Biochemist: A phenylalanine stands out on a helical face of GreA, the transcription elongation factor from Bacillota, amid aliphatic and charged side chains. The binder has 71 residues.

Target: MVRVTLSEASFNSLIKHLVKVEEEKKELIEKYFLEPSKERNEFEKLIEDYIKHIEQLVRNAKKTQNLDNRLPFVTIGSEVEVLDLSYQEVFKYRIVNPFQINIKEGDVSFLSPMGKSLLLKKVGDEIEVRAPGGVFFYKVKSIQLLQGEIE

Starting binder: MSRKIKEFFKQHNNILKRLYDILSENDDDDDDEELKEYLFKKIKKNEENKEALEKLDDSDRFDELVEKLMQ

Structure prediction before any mutation:
Amino acid sequence: MVRVTLSEASFNSLIKHLVKVEEEKKELIEKYFLEPSKERNEFEKLIEDYIKHIEQLVRNAKKTQNLDNRLPFVTIGSEVEVLDLSYQEVFKYRIVNPFQINIKEGDVSFLSPMGKSLLLKKVGDEIEVRAPGGVFFYKVKSIQLLQGEIE
Amino acid sequence: MSRKIKEFFKQHNNILKRLYDILSENDDDDDDEELKEYLFKKIKKNEENKEALEKLDDSDRFDELVEKLMQ
Repeated sequence: MVRVTLSEASFNSLIKHLVKVEEEKKELIEKYFLEPSKERNEFEKLIEDYIKHIEQLVRNAKKTQNLDNRLPFVTIGSEVEVLDLSYQEVFKYRIVNPFQINIKEGDVSFLSPMGKSLLLKKVGDEIEVRAPGGVFFYKVKSIQLLQGEIE
Repeated sequence: MSRKIKEFFKQHNNILKRLYDILSENDDDDDDEELKEYLFKKIKKNEENKEALEKLDDSDRFDELVEKLMQ
């Protein structure tokens, strides 16, 4: 099995990220999903799958002194380049926590249709996104964890 | 303590301890000491919060404290 290589900064950020995601999961449930529902079940599965993937990543990772911020799959806090397959145009998205108050152009919540479609995807993956403007097809081109953004 | 609150502390401690174990598997790495301290502080805080909740015998104050800790 090929181990993923992570910079020390990325490894440390992912560890702290897992702790915060687990804390925020309980807060989100208590504030917005207190009652049993289909939406609560879907959220719980999404977050549990996400936590499991990040935990497996850090467990299997080989740390390096290189300053490479690339990630093997899309995480919350990562910057993702995608190719629009219809128009051959590149876009950048940053996956953000729905609690974030400083929303910038290109920010997408990990709970939105676009964010959900990108989360955990790898470079080379193709996705279909249903949005108000229609159905869009993208290919993931790059994934980077920007310094100080994975909270 | 309600079953919901006991399950919260159990789940949170479980992930923190698993992460601590990951760092311990790399025993010779000095860079992990800050992360280990971070995780240890989180574990200790979680245990202190659980202890504070267990000492309450007033359901209204118990509910108020739980709400603060779960935010």

Structural biologist: Every structure here is a computed model, and every outcome a prediction drawn from it. Each variant is compared with the reference, the best design so far.

Biochemist: What does R18→E do in the binder's first helix?

Structural biologist: Predicted binding is weaker. R18 forms a salt bridge with target E55, and glutamate probably turns attraction into repulsion. The variant has no reliable pose.

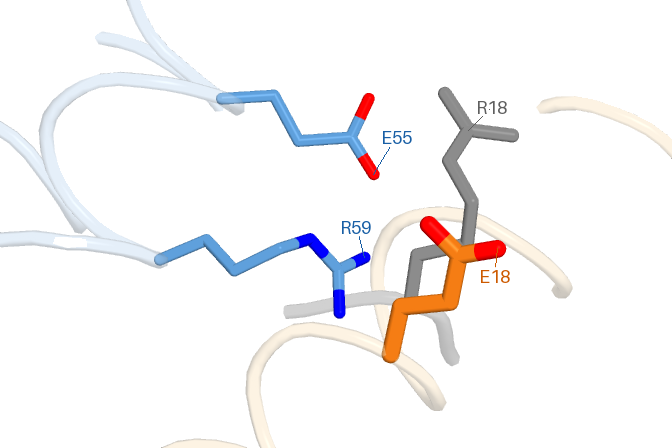
R18→E near target E55 and R59, with the old side chain gray, the new orange and target residues blue. Dashes in these pictures mark polar contacts in a single prediction; some don't hold up in repeat predictions, and the text doesn't count them.

Biochemist: And D29→L in the loop, with L35→Y in the second helix?

Structural biologist: That scores far below the reference, with no convincing placement. Originally D29 pairs with target K63, while L35 rests against target N12, I15 and K16. Lost charge or added bulk could be responsible.

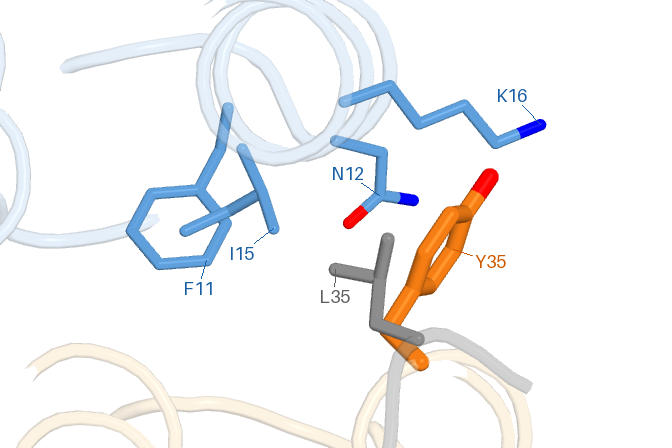
L35→Y beside target F11, N12, I15 and K16.

Biochemist: What about D31→G and Y38→F, both in the second helix?

Structural biologist: The score is about level, so the reference stays. Glycine removes a like charge near target E8 but also most of that contact. F38 meets target K16 and V19 as tyrosine does, suggesting the hydroxyl is dispensable.

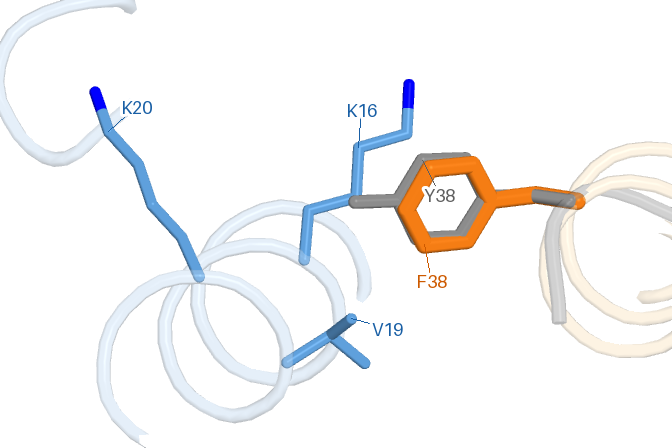
Y38→F near target K16, V19 and K20.

Biochemist: How does I15→L fare in the first helix?

Structural biologist: Predicted binding is stronger, and this becomes the reference. Leucine keeps the contact with target E22 and reaches target L18. Binder H12 also gains contact with target V19 and a hydrogen bond to E22, so branching farther from the backbone may seat the helix better.

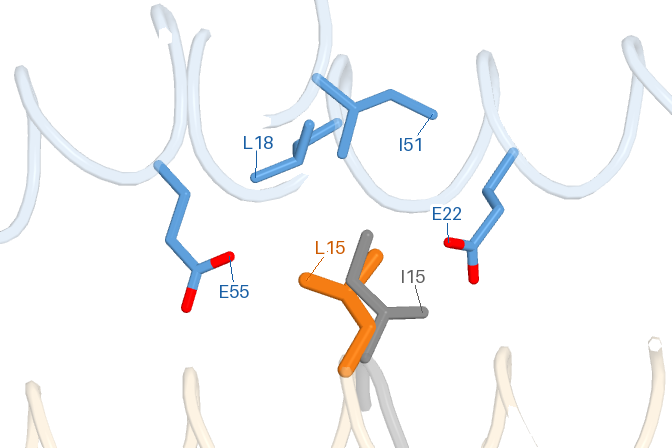
I15→L among target L18, E22, I51 and E55.

Biochemist: And I5→A and R18→Y in that helix, plus D28→A in the loop?

Structural biologist: By the score, that is far inferior. Y18 lies against target R59 but gives up the salt bridge to E55. Positions 5 and 28 make no lasting target contact either way, so I suspect the arginine's loss, though the mutations aren't separated.

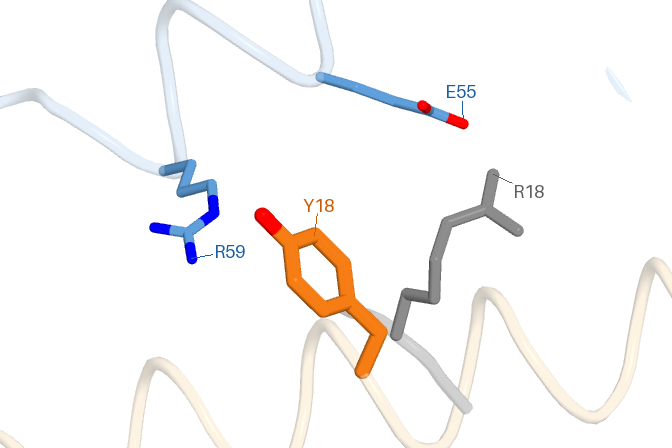
R18→Y beside target E55 and R59.

Biochemist: What comes of L16→N with K42→M?

Structural biologist: Much weaker predicted binding. Both original residues touch target V19, from the first and second helices respectively. Polar asparagine only grazes it; methionine keeps the contact but cannot form lysine's salt bridge with target E23. Binder H12 loses its hydrogen bonds too.

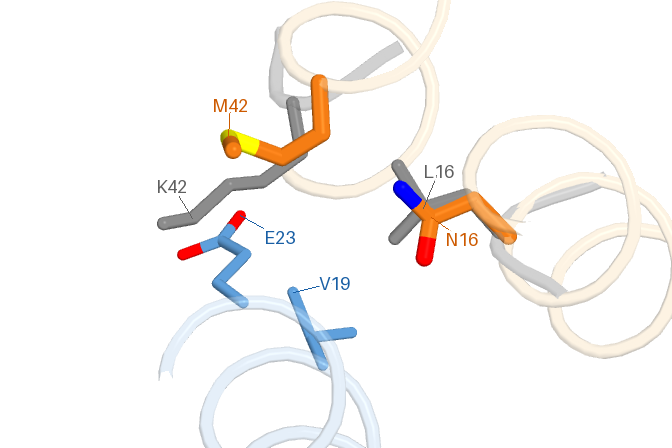
K42→M and L16→N near target V19 and E23.

Biochemist: How about L15→A, with L39→F in the second helix?

Structural biologist: The pair scores below the reference. Alanine still touches target L18 and E22 and adds V19, but the pose shifts. L39's faint contacts with target I15 and V19 disappear, as do binder H12's hydrogen bonds. New links from binder E34 to target N12 and K16 apparently don't compensate.

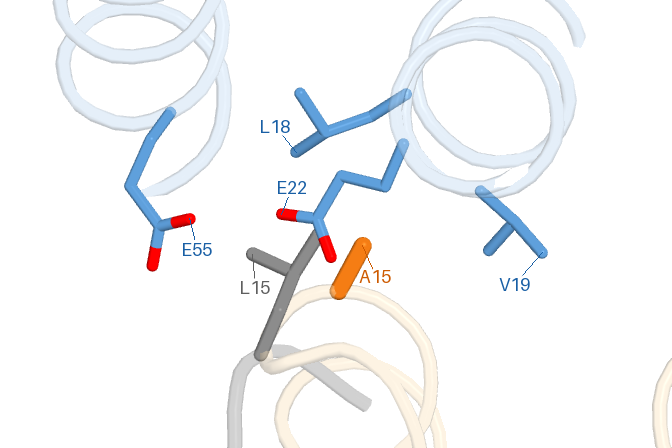
L15→A near target L18, V19, E22 and E55.

Biochemist: And M1→S at the amino terminus, with N26→K late in the first helix?

Structural biologist: This variant is superior by the score, and both mutations carry forward. N26 merely brushes target K63. Lysine lies against target F11 and hydrogen-bonds to the backbone of V58, R59 and A61, despite target R3's positive charge nearby. Its amine plausibly suits the carbonyls at that helix end. Position 1 stays clear of the target, making lysine the likelier contributor.

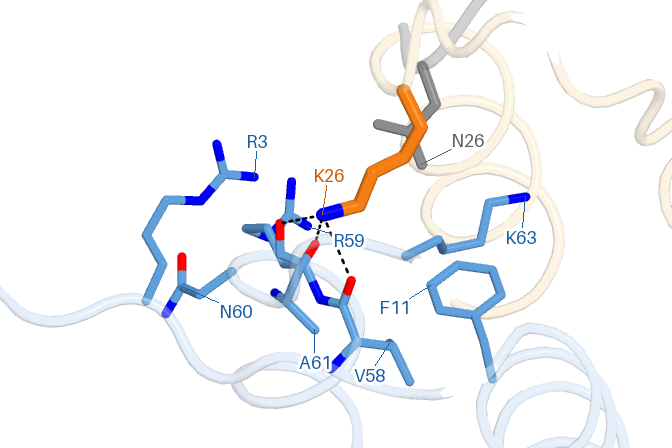
N26→K among target R3, F11, V58, R59, A61 and K63.

Biochemist: What happens with E25→D in the first helix and L39→F?

Structural biologist: Predicted binding is far weaker. The shorter aspartate loses E25's salt bridge to target R59. F39 adds target V19 to leucine's contact with target I15, but binder Y38 loses K16 and V19, perhaps because the rings crowd each other.

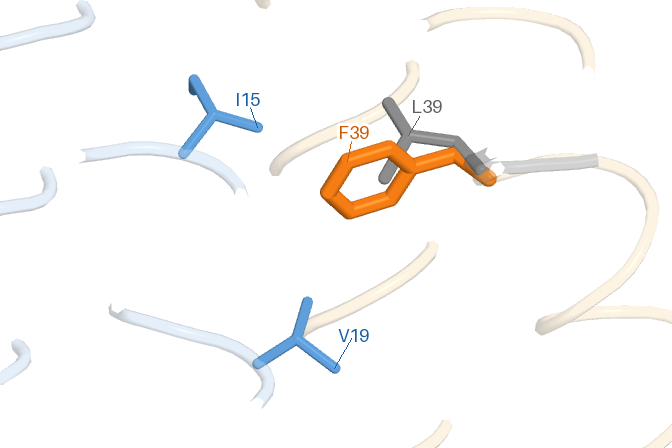
L39→F beside target I15 and V19.

Biochemist: And K42→S alone?

Structural biologist: It is inferior by the score. Serine loses both the packing against target V19 and the salt bridge to E23. Lysine probably suits this spot because its long chain covers the valine while its tip reaches the acid.

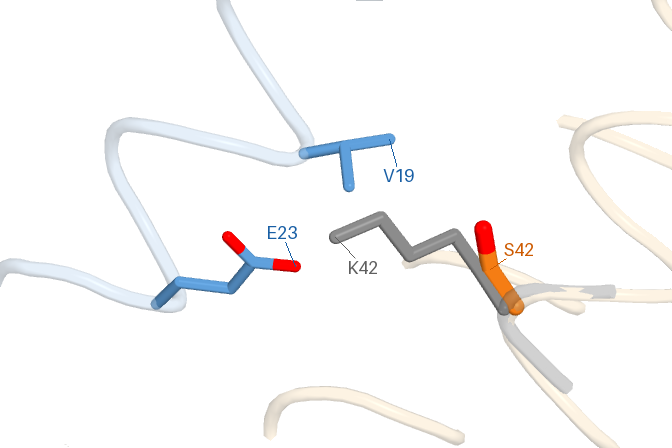
K42→S near target V19 and E23.

Biochemist: What about H12→R in the first helix, with D32→L and Y38→F in the second?

Structural biologist: Predicted binding is essentially unchanged, and none is kept. Histidine hydrogen-bonds to target E22 and E23; arginine lies along both and bonds to E23's backbone, but leaves V19. L32 trades a salt bridge with target K63 for contact with F11. F38 preserves tyrosine's contacts.

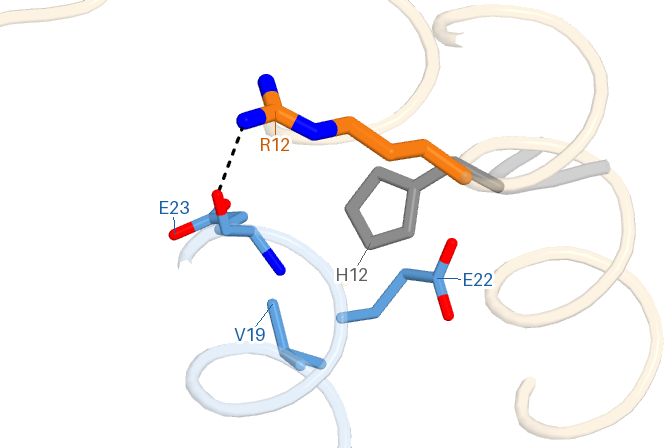
H12→R beside target V19, E22 and E23.

Biochemist: And L15→V, Y38→A and K42→D together?

Structural biologist: They score far below the reference, without a dependable pose. Valine shortens the side chain facing target L18, alanine removes the ring over target K16 and V19, and aspartate puts an acid near target E23. Any of these could hurt.

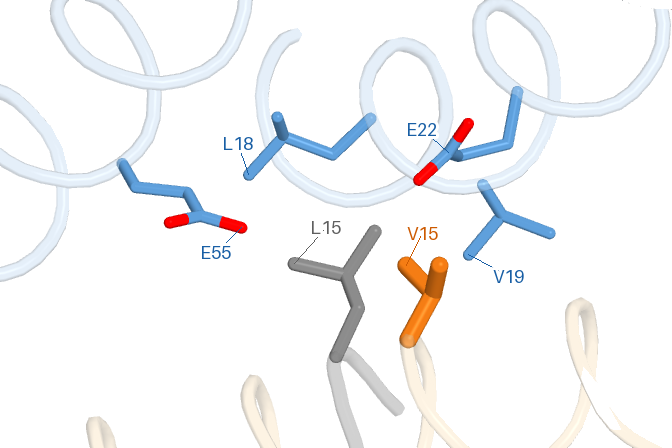
L15→V near target L18, V19, E22 and E55.

Biochemist: How do L23→F and K26→H fare in the first helix?

Structural biologist: Predicted binding is much weaker. L23 rests on target F11, which the bulkier phenylalanine hardly reaches. H26 touches target F11 and K63 and keeps the backbone bond to V58, but loses those to R59 and A61. Neither ring seems to fit as well.

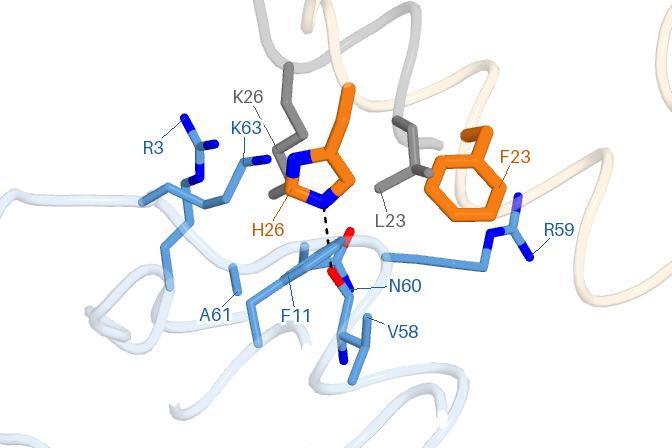
K26→H and L23→F around target F11, V58, R59, A61 and K63.

Biochemist: What about H12→R, L23→V and D32→L?

Structural biologist: That scores above the reference and replaces it. V23 touches target I15 as well as F11, and L32 exchanges the K63 salt bridge for packing against F11 and K63. R12 makes hydrogen bonds involving backbone at target E22 and E23, while binder F8 and Q11 engage target K25. H12→R and D32→L give no net gain alongside Y38→F, so valine may matter, but it isn't isolated.

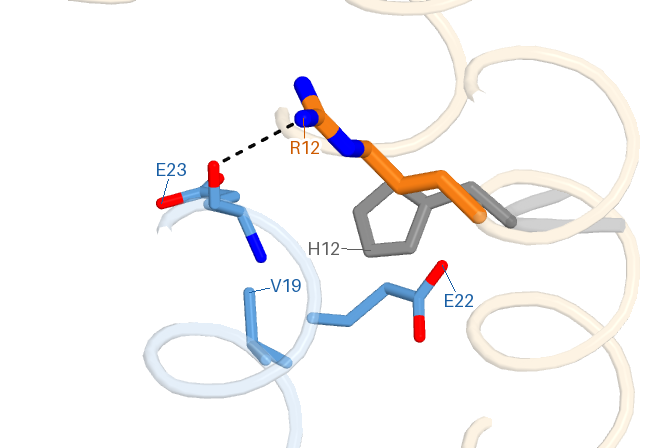
H12→R near target V19, E22 and E23.

Biochemist: And F8→A in the first helix, with D60→P in a loop?

Structural biologist: The score is much the same, so neither is adopted. Alanine abandons the ring's contacts with target K25, K26 and I29, only skimming E22, and position 60 remains off the interface. Binder R12 loses its backbone bonds but gains a salt bridge to E22, which may compensate.

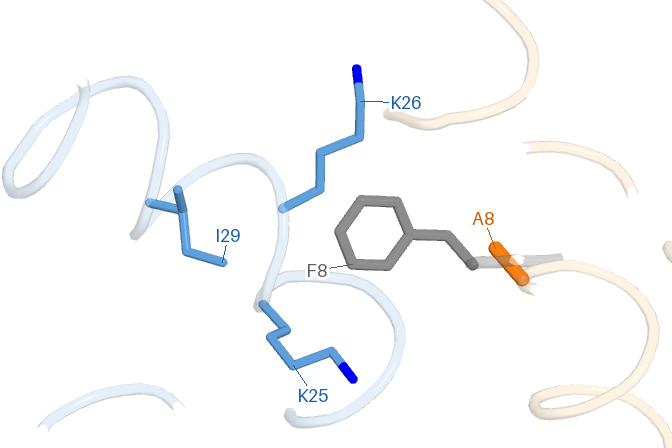
F8→A beside target K25, K26 and I29.

Biochemist: What does V23→D do?

Structural biologist: It is far inferior by the score, with no trustworthy pose. Valine sits against target F11 and I15, where burying a carboxylate would probably cost water contacts that these nonpolar residues cannot replace.

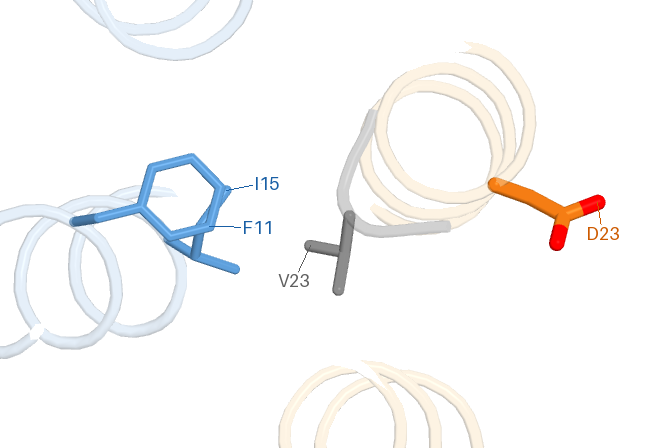
V23→D near target F11 and I15, with the variant laid onto the earlier design's pose.

Biochemist: And L39→F by itself?

Structural biologist: Predicted binding is far weaker. Both side chains touch target I15, so that contact doesn't explain it. Farther away, binder F8 and Q11 let go of target K25, and R12 loses its backbone bond to E22. The ring may disturb how the helices sit; every variant carrying it scores below its reference.

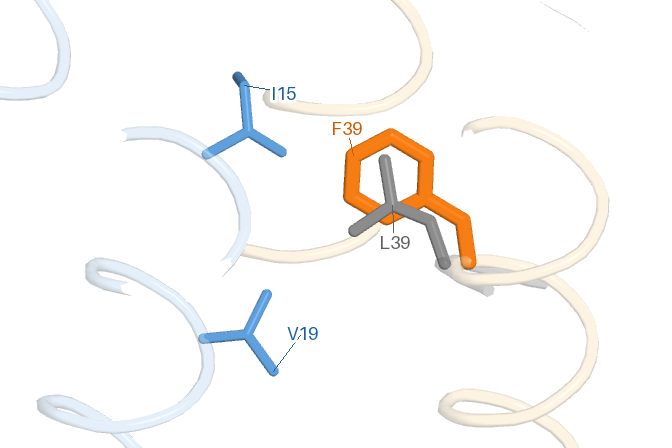
L39→F near target I15 and V19.

Biochemist: Which design is best overall?

Structural biologist: The one carrying M1→S, H12→R, I15→L, L23→V, N26→K and D32→L. It scores far above the start, with a confidently predicted interface.

Final binder: SSRKIKEFFKQRNNLLKRLYDIVSEKDDDDDLEELKEYLFKKIKKNEENKEALEKLDDSDRFDELVEKLMQ

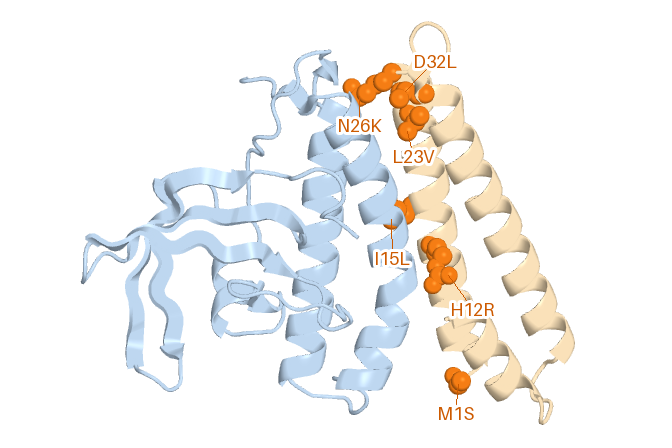
The final complex, with the target pale blue, the binder pale orange and side chains that differ from the start as orange spheres.

Biochemist: So what does this target want from a binder?

Structural biologist: The predictions favor aliphatic side chains along the target's nonpolar stripe of F11, I15, L18 and V19. In the binder, that means valine or leucine at 23 and leucine at 15, 16, 19, 35 and 39, though not all are tested singly. Around the stripe, they favor long, positive side chains: R18 for target E55, K42 for target E23, and K26 for the backbone around target R59 and A61.

Binder position 38 appears to accept tyrosine or phenylalanine, 12 histidine or arginine, and 32 aspartate or leucine, while the ring at 8 may be optional. The clearest things to avoid are an acid at 18 or 23, serine at 42 and phenylalanine at 39.